Reading a binder's interface on an OmpA-like domain, one mutant at a time

The target is an OmpA-like domain-containing protein from Pseudomonadaceae, and domains of this family typically bind peptidoglycan in the bacterial periplasm. Its sequence is: MCLITKSTTDGTLCDVKGATLTPTSEHSYLGIMKTLKTLSAVCLSLALAACASKAPEPTPPPPPPPSWAESRVEPLTVLAEKEGFEVVREGEQIRLIIPVEGNFHPKRTLLLPSGLVPISKVAKALKEDPNSQYAVIGHSDSTGEQDLNQKLSLERAQAVASILMLGGVSSKRMSLTSMGEDQPRADNSTHTGRMLNRRVEILLTPYPTRVAMAN

The site has two parts. One is a loop running from H105 to L112 and leading into a helix that holds P113 and L116; the other is a helical stretch with Q158, S162, I163, M165 and L166. Most of this surface is greasy, with polar or charged spots at H105, R108, Q158 and S162.

The binder is a minibinder of 93 residues, and its starting sequence is: ELTKKEIKKIVKKAVKKGVKEVMKEHKGVSFKSKEERNESHYKAYSKAVKEFDKAVGGKLNDPQLYELVLAYISIQVSKALEKAIKERREKAQ

Its second helix faces mainly the target's loop, and its third helix faces mainly the target's helices. All the complexes here are computer models, and every outcome is a prediction drawn from them, not a measurement. Each mutant is built on the working design, meaning the best one so far, and replaces it only if it is predicted to be better.

Binder residue Y45, on the second helix, rests against the target's L110. What does the edit Y45W do? It is expected to make little difference, so the working design stays as it is. W45 keeps the contact with L110, probably because both side chains are large and aromatic and either can cover a leucine.

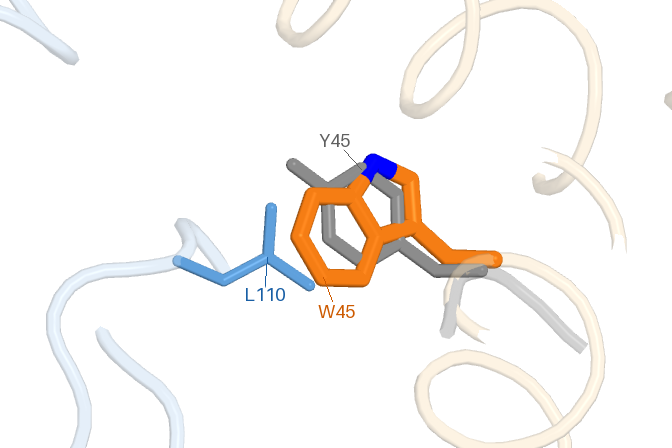
Close-up of Y45W, with the old side chain in gray, the new one in orange and the target's L110 in blue. Each close-up shows one of several predicted models, with close polar atoms joined by dashes; the text follows the consensus of the predictions, so the two can differ.

Now take four edits together: H41N, L68T, A71L and I75M. Does the mutant hold up? It is expected to hurt badly, and it is dropped. In the working design, H41 hydrogen-bonds to the target's H105 and touches L110 and P113, L68 sits against S162, M165 and L166, A71 meets S162, and I75 meets I163. The model gives no trustworthy placement for the mutant, so its new contacts can't be read. Trading greasy L68 for polar threonine may contribute, but the edits can't be separated here.

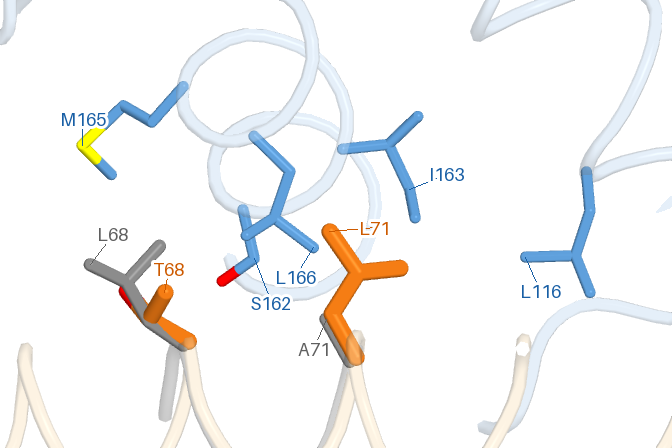
Close-up of A71L and L68T laid onto the earlier design's pose, with the target's L116, S162, I163, M165 and L166.

What if the edits are Y42R, E67D, A71G and Y72H? This mutant, too, is expected to hurt badly, and the working design is unchanged. Before the edits, Y42 lies on the target's R108 and L110, E67 touches Q158, A71 touches S162, and Y72 only grazes L166. Again the mutant has no reliable pose. Y42R would bring a positive charge near the target's positive R108, a plausible part of the problem, though no single edit can be blamed.

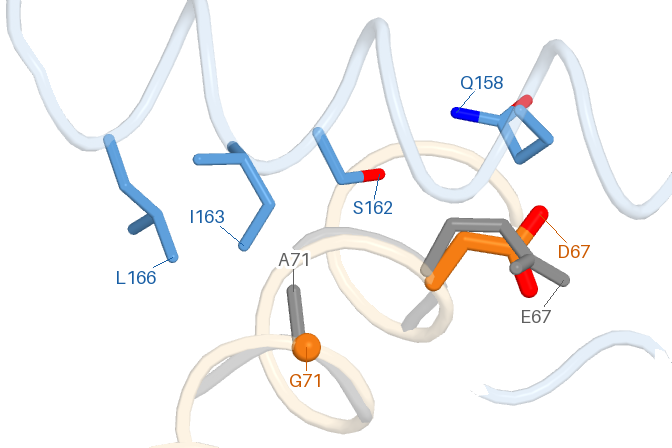
Close-up of E67D and A71G laid onto the earlier design's pose, with the target's Q158, S162, I163 and L166.

N38, on the binder's second helix, touches the target's L112. Would a tyrosine there, N38Y, be an improvement? The edit is expected to hurt badly, and it is not kept. No dependable pose comes out of the model, so the fate of the L112 contact is unknown. Since this is a single edit, the loss belongs to it; the likely reason is that tyrosine is much bulkier than asparagine.

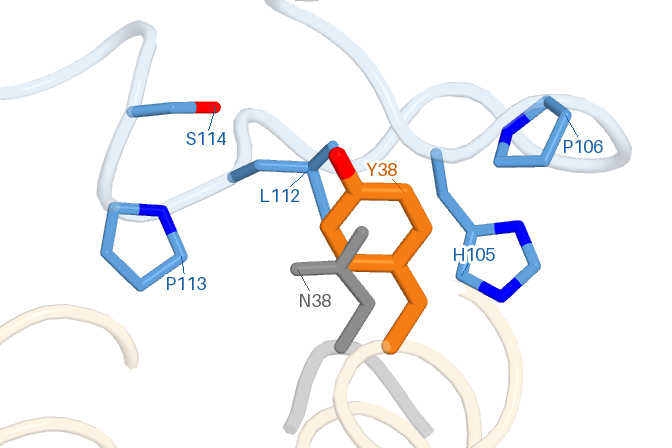
Close-up of N38Y, with the target's H105, P106, L112, P113 and S114.

S78 sits on the third helix against the target's P113. What happens with S78P? Expect it to hurt badly; the working design stands. The mutant's pose can't be trusted, so there are no new contacts to compare. Proline is a poor fit within most helices, so the edit may disturb the binder's own helix more than the contact with P113.

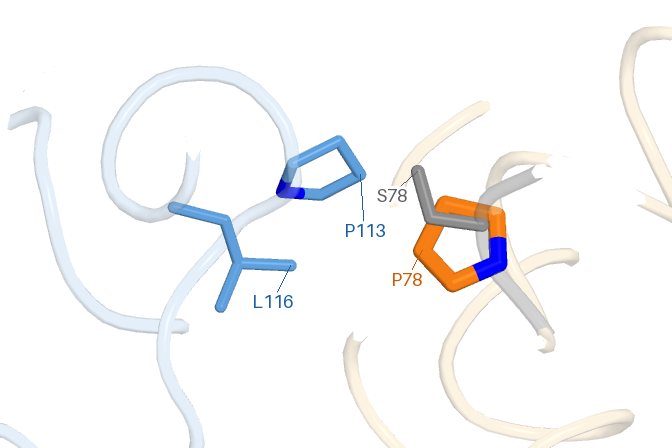
Close-up of S78P laid onto the earlier design's pose, with the target's P113 and L116.

H41 hydrogen-bonds to the target's H105 and covers L110 and P113. Can a serine do the job, as in H41S? The edit is expected to hurt badly and is set aside. The model finds no confident placement. Serine is much smaller than histidine, so it probably can't cover the same greasy surface.

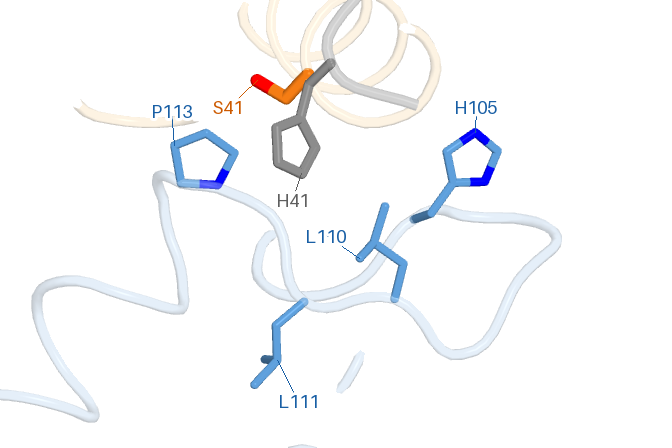
Close-up of H41S, with the target's H105, L110, L111 and P113.

A71, on the third helix, meets the target's S162. Does a larger greasy side chain help, as in A71L? No: alone, this edit is expected to hurt badly, and A71 remains. L71 does reach more of the target, touching S162, I163 and L166, but the whole binder shifts. N38 trades L112 for P113, Y42 gives up R108 and gains P113, Y72 gains L166, and Y45 loses L110. Leucine is probably too big for this spot, so its own gains come at the expense of contacts elsewhere. That makes A71L a likely contributor to the failure of the earlier mutant that carried it, without clearing the other three edits.

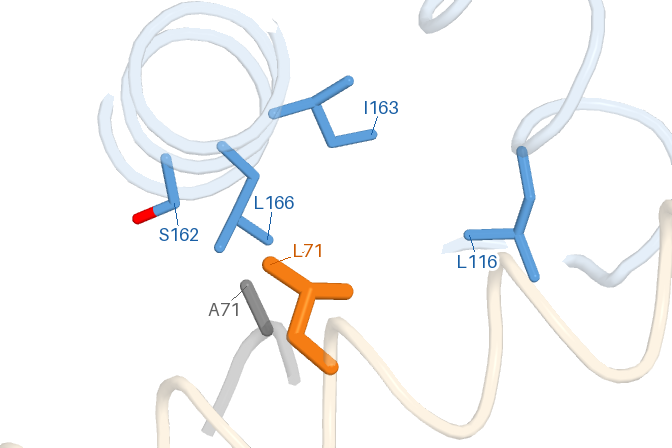
Close-up of A71L, with the target's L116, S162, I163 and L166.

Next come E39Q, H41M, Y42E and S74Y together. What should we expect? The mutant is expected to hurt badly, and none of its edits is carried forward. At the outset, E39 lightly touches the target's R108, H41 and Y42 make the contacts already described, and S74 brushes L110, L111 and L116. The new pose is unreliable. Losing the aromatic Y42 over L110 could matter, but the four edits can't be told apart.

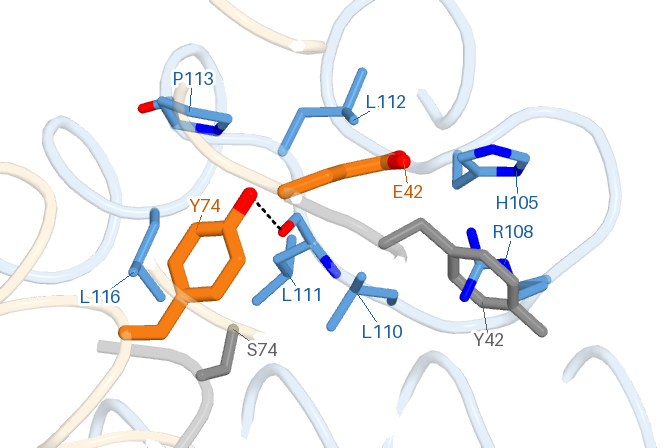
Close-up of S74Y and Y42E, with the target's H105, R108, L110, L111, L112, P113 and L116.

How does E39N fare on its own? It is expected to hurt, though less severely than the mutants that fail badly, and E39 stays. N39 has no lasting contact with the target, and the binder shifts. Y42 gains a hydrogen bond to the target's R108, yet the mutant is still predicted to be worse. The edit removes a negative charge close to the positive R108, which is a reasonable explanation for the loss.

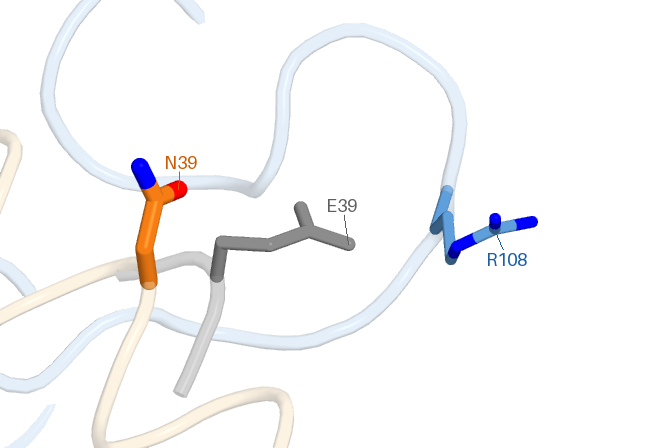
Close-up of E39N, with the target's R108.

H26 lies in a loop of the binder and has no steady contact with the target. Does H26Q matter? It is expected to help, so Q26 joins the working design. Q26 doesn't touch the target steadily either, and the contacts don't explain the gain.

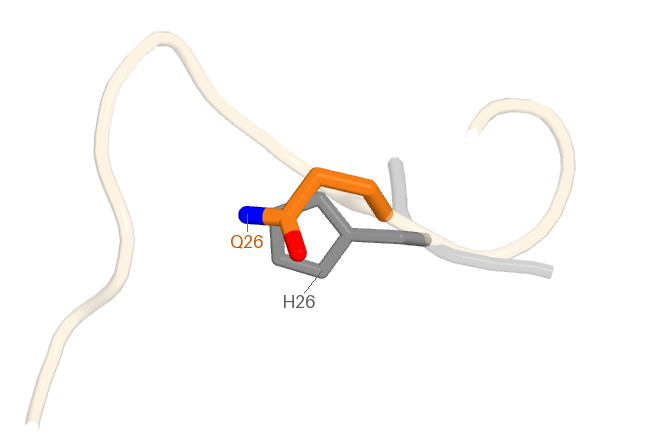
Close-up of H26Q, with no target residue close enough to be drawn.

E67, on the third helix, touches the target's Q158. What does E67N do? It is expected to hurt, and E67 is retained. N67 still touches Q158, and Y42 gains a hydrogen bond to R108, but H41 loses its hydrogen bond to H105. That lost bond may account for the result, since the contact at position 67 itself survives.

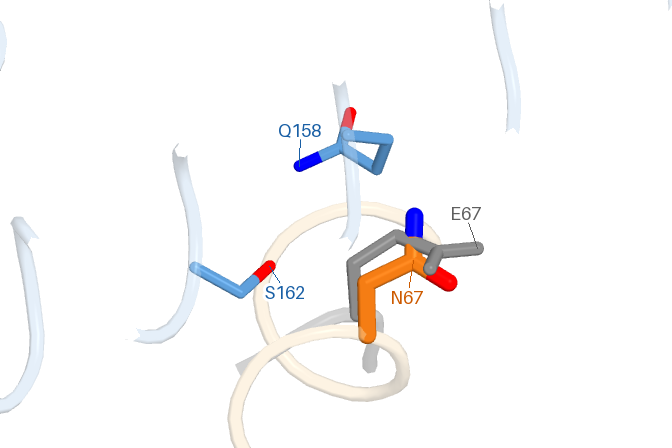
Close-up of E67N, with the target's Q158 and S162.

Position 41 again: what if the histidine becomes a tyrosine, H41Y? This edit is expected to help, and Y41 enters the working design. H41's hydrogen bond to H105 goes, but Y41 covers L110, L112 and P113 and hydrogen-bonds to the backbone of the target's L111. Meanwhile E39 gains a hydrogen bond to H105, and Y42 gains one to R108. A large aromatic ring that also carries a polar group seems to suit this greasy stretch of loop.

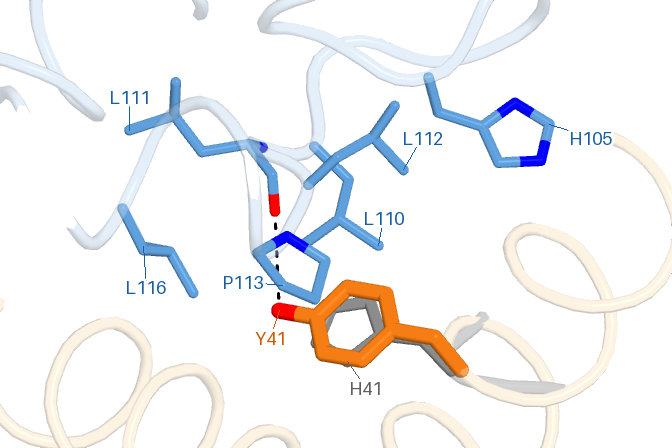
Close-up of H41Y, with the target's H105, L110, L111, L112, P113 and L116.

Would an acidic residue at position 38, N38D, change much? The edit is expected to make little difference, so N38 stays. D38 keeps the contact with the target's L112, and Y42 now also touches H105. Aspartate and asparagine are nearly the same size, which probably explains why the swap is tolerated.

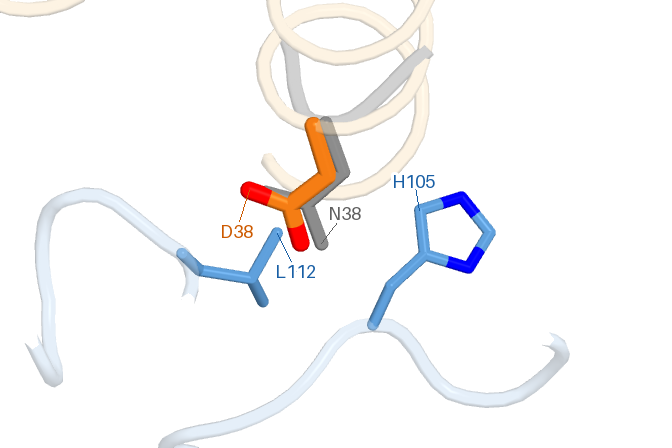
Close-up of N38D, with the target's H105 and L112.

Consider Y42F, E67K, L68A and A71G in one mutant. Better or worse? It is expected to hurt badly, and the working design is kept. F42 still covers R108 and L110 and adds H105, but it lacks tyrosine's hydroxyl, and the hydrogen bond to R108 is gone. K67 keeps Q158 and gains a hydrogen bond from its backbone to S162. A68 only grazes S162 and L166, where L68 had sat firmly on S162 and M165. G71 likewise has only light contact with S162, I163 and L166. Smaller side chains at 68 and 71 probably leave the greasy patch poorly covered, but the share of each edit is unknown.

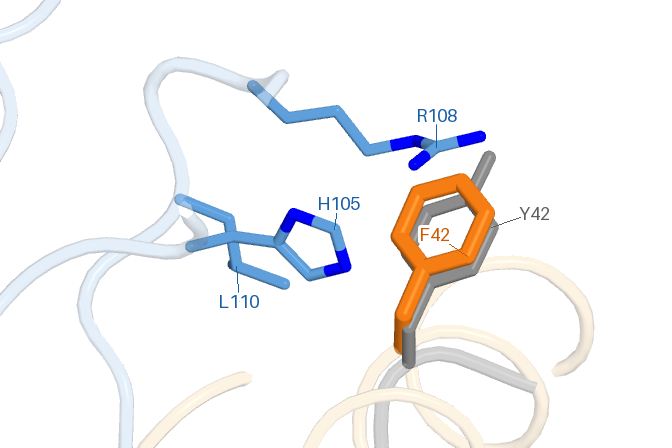
Close-up of Y42F, with the target's H105, R108 and L110.

And what of E67N, L70K, S74N and I85M together? The mutant is expected to help, and all four edits are carried forward. N67 now hydrogen-bonds to the target's Q158 as well as touching it. N74 hydrogen-bonds to the backbone of L111 and rests on L116, which S74 only grazed. N38 gains a hydrogen bond from its backbone to H105, while Y41 loses its bond to L111 and Y42 its bond to R108. Positions 70 and 85 have no steady target contact before or after. The new polar contacts at 67 and 74 may be behind the gain, but the edits were not tested apart.

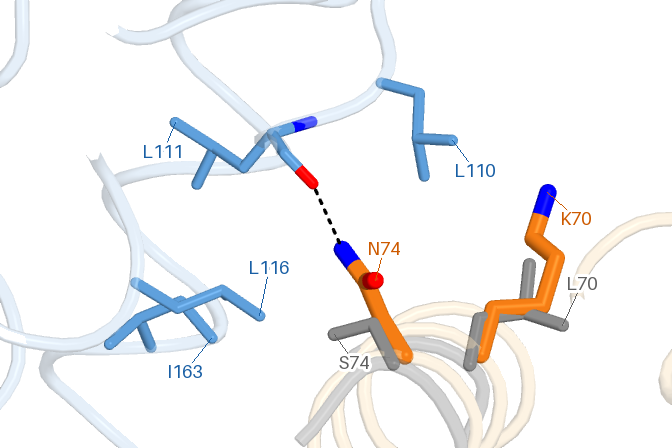
Close-up of S74N and L70K, with the target's L110, L111, L116 and I163.

That last mutant is the best design overall. It carries H26Q, H41Y, E67N, L70K, S74N and I85M, and is predicted to be far better than the starting design. Its sequence is: ELTKKEIKKIVKKAVKKGVKEVMKEQKGVSFKSKEERNESYYKAYSKAVKEFDKAVGGKLNDPQLYNLVKAYINIQVSKALEKAMKERREKAQ

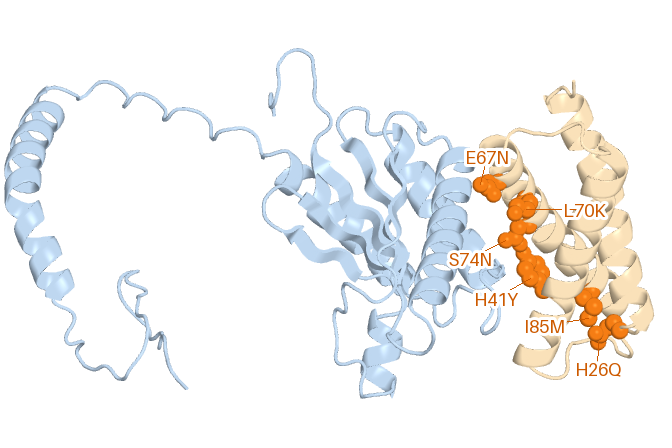
The whole final complex, with the target in pale blue, the binder in pale orange and the side chains that differ from the start as orange spheres.

So what does this target want from a binder? Against the loop, the predictions favor aromatic side chains at 41, 42 and 45. Tyrosine is preferred at 41, where serine fails; tyrosine or tryptophan serves at 45; and tyrosine is the safe choice at 42, whose replacements were tried only in groups that failed. Position 39 favors glutamate, which in the final model pairs with the target's R108 and hydrogen-bonds to H105. Position 38 wants something compact and polar, asparagine or aspartate, and not tyrosine.

Against the target's helices, keep leucine at 68 and isoleucine at 75, though their replacements, too, were tried only in groups. Keep alanine at 71: leucine hurts there by itself, and glycine appears only in failed groups. Serine suits 78, and proline should be avoided. Asparagine at 74 looks promising near L111 and L116, but its gain came in company. Position 67 depends on its surroundings: asparagine was predicted to hurt alone, yet belongs to the group that helped once Y41 was in place. The broad lesson is to cover the greasy surface with side chains that fit, place polar groups where the target can answer them, and be wary of added bulk, since a new contact can cost several old ones.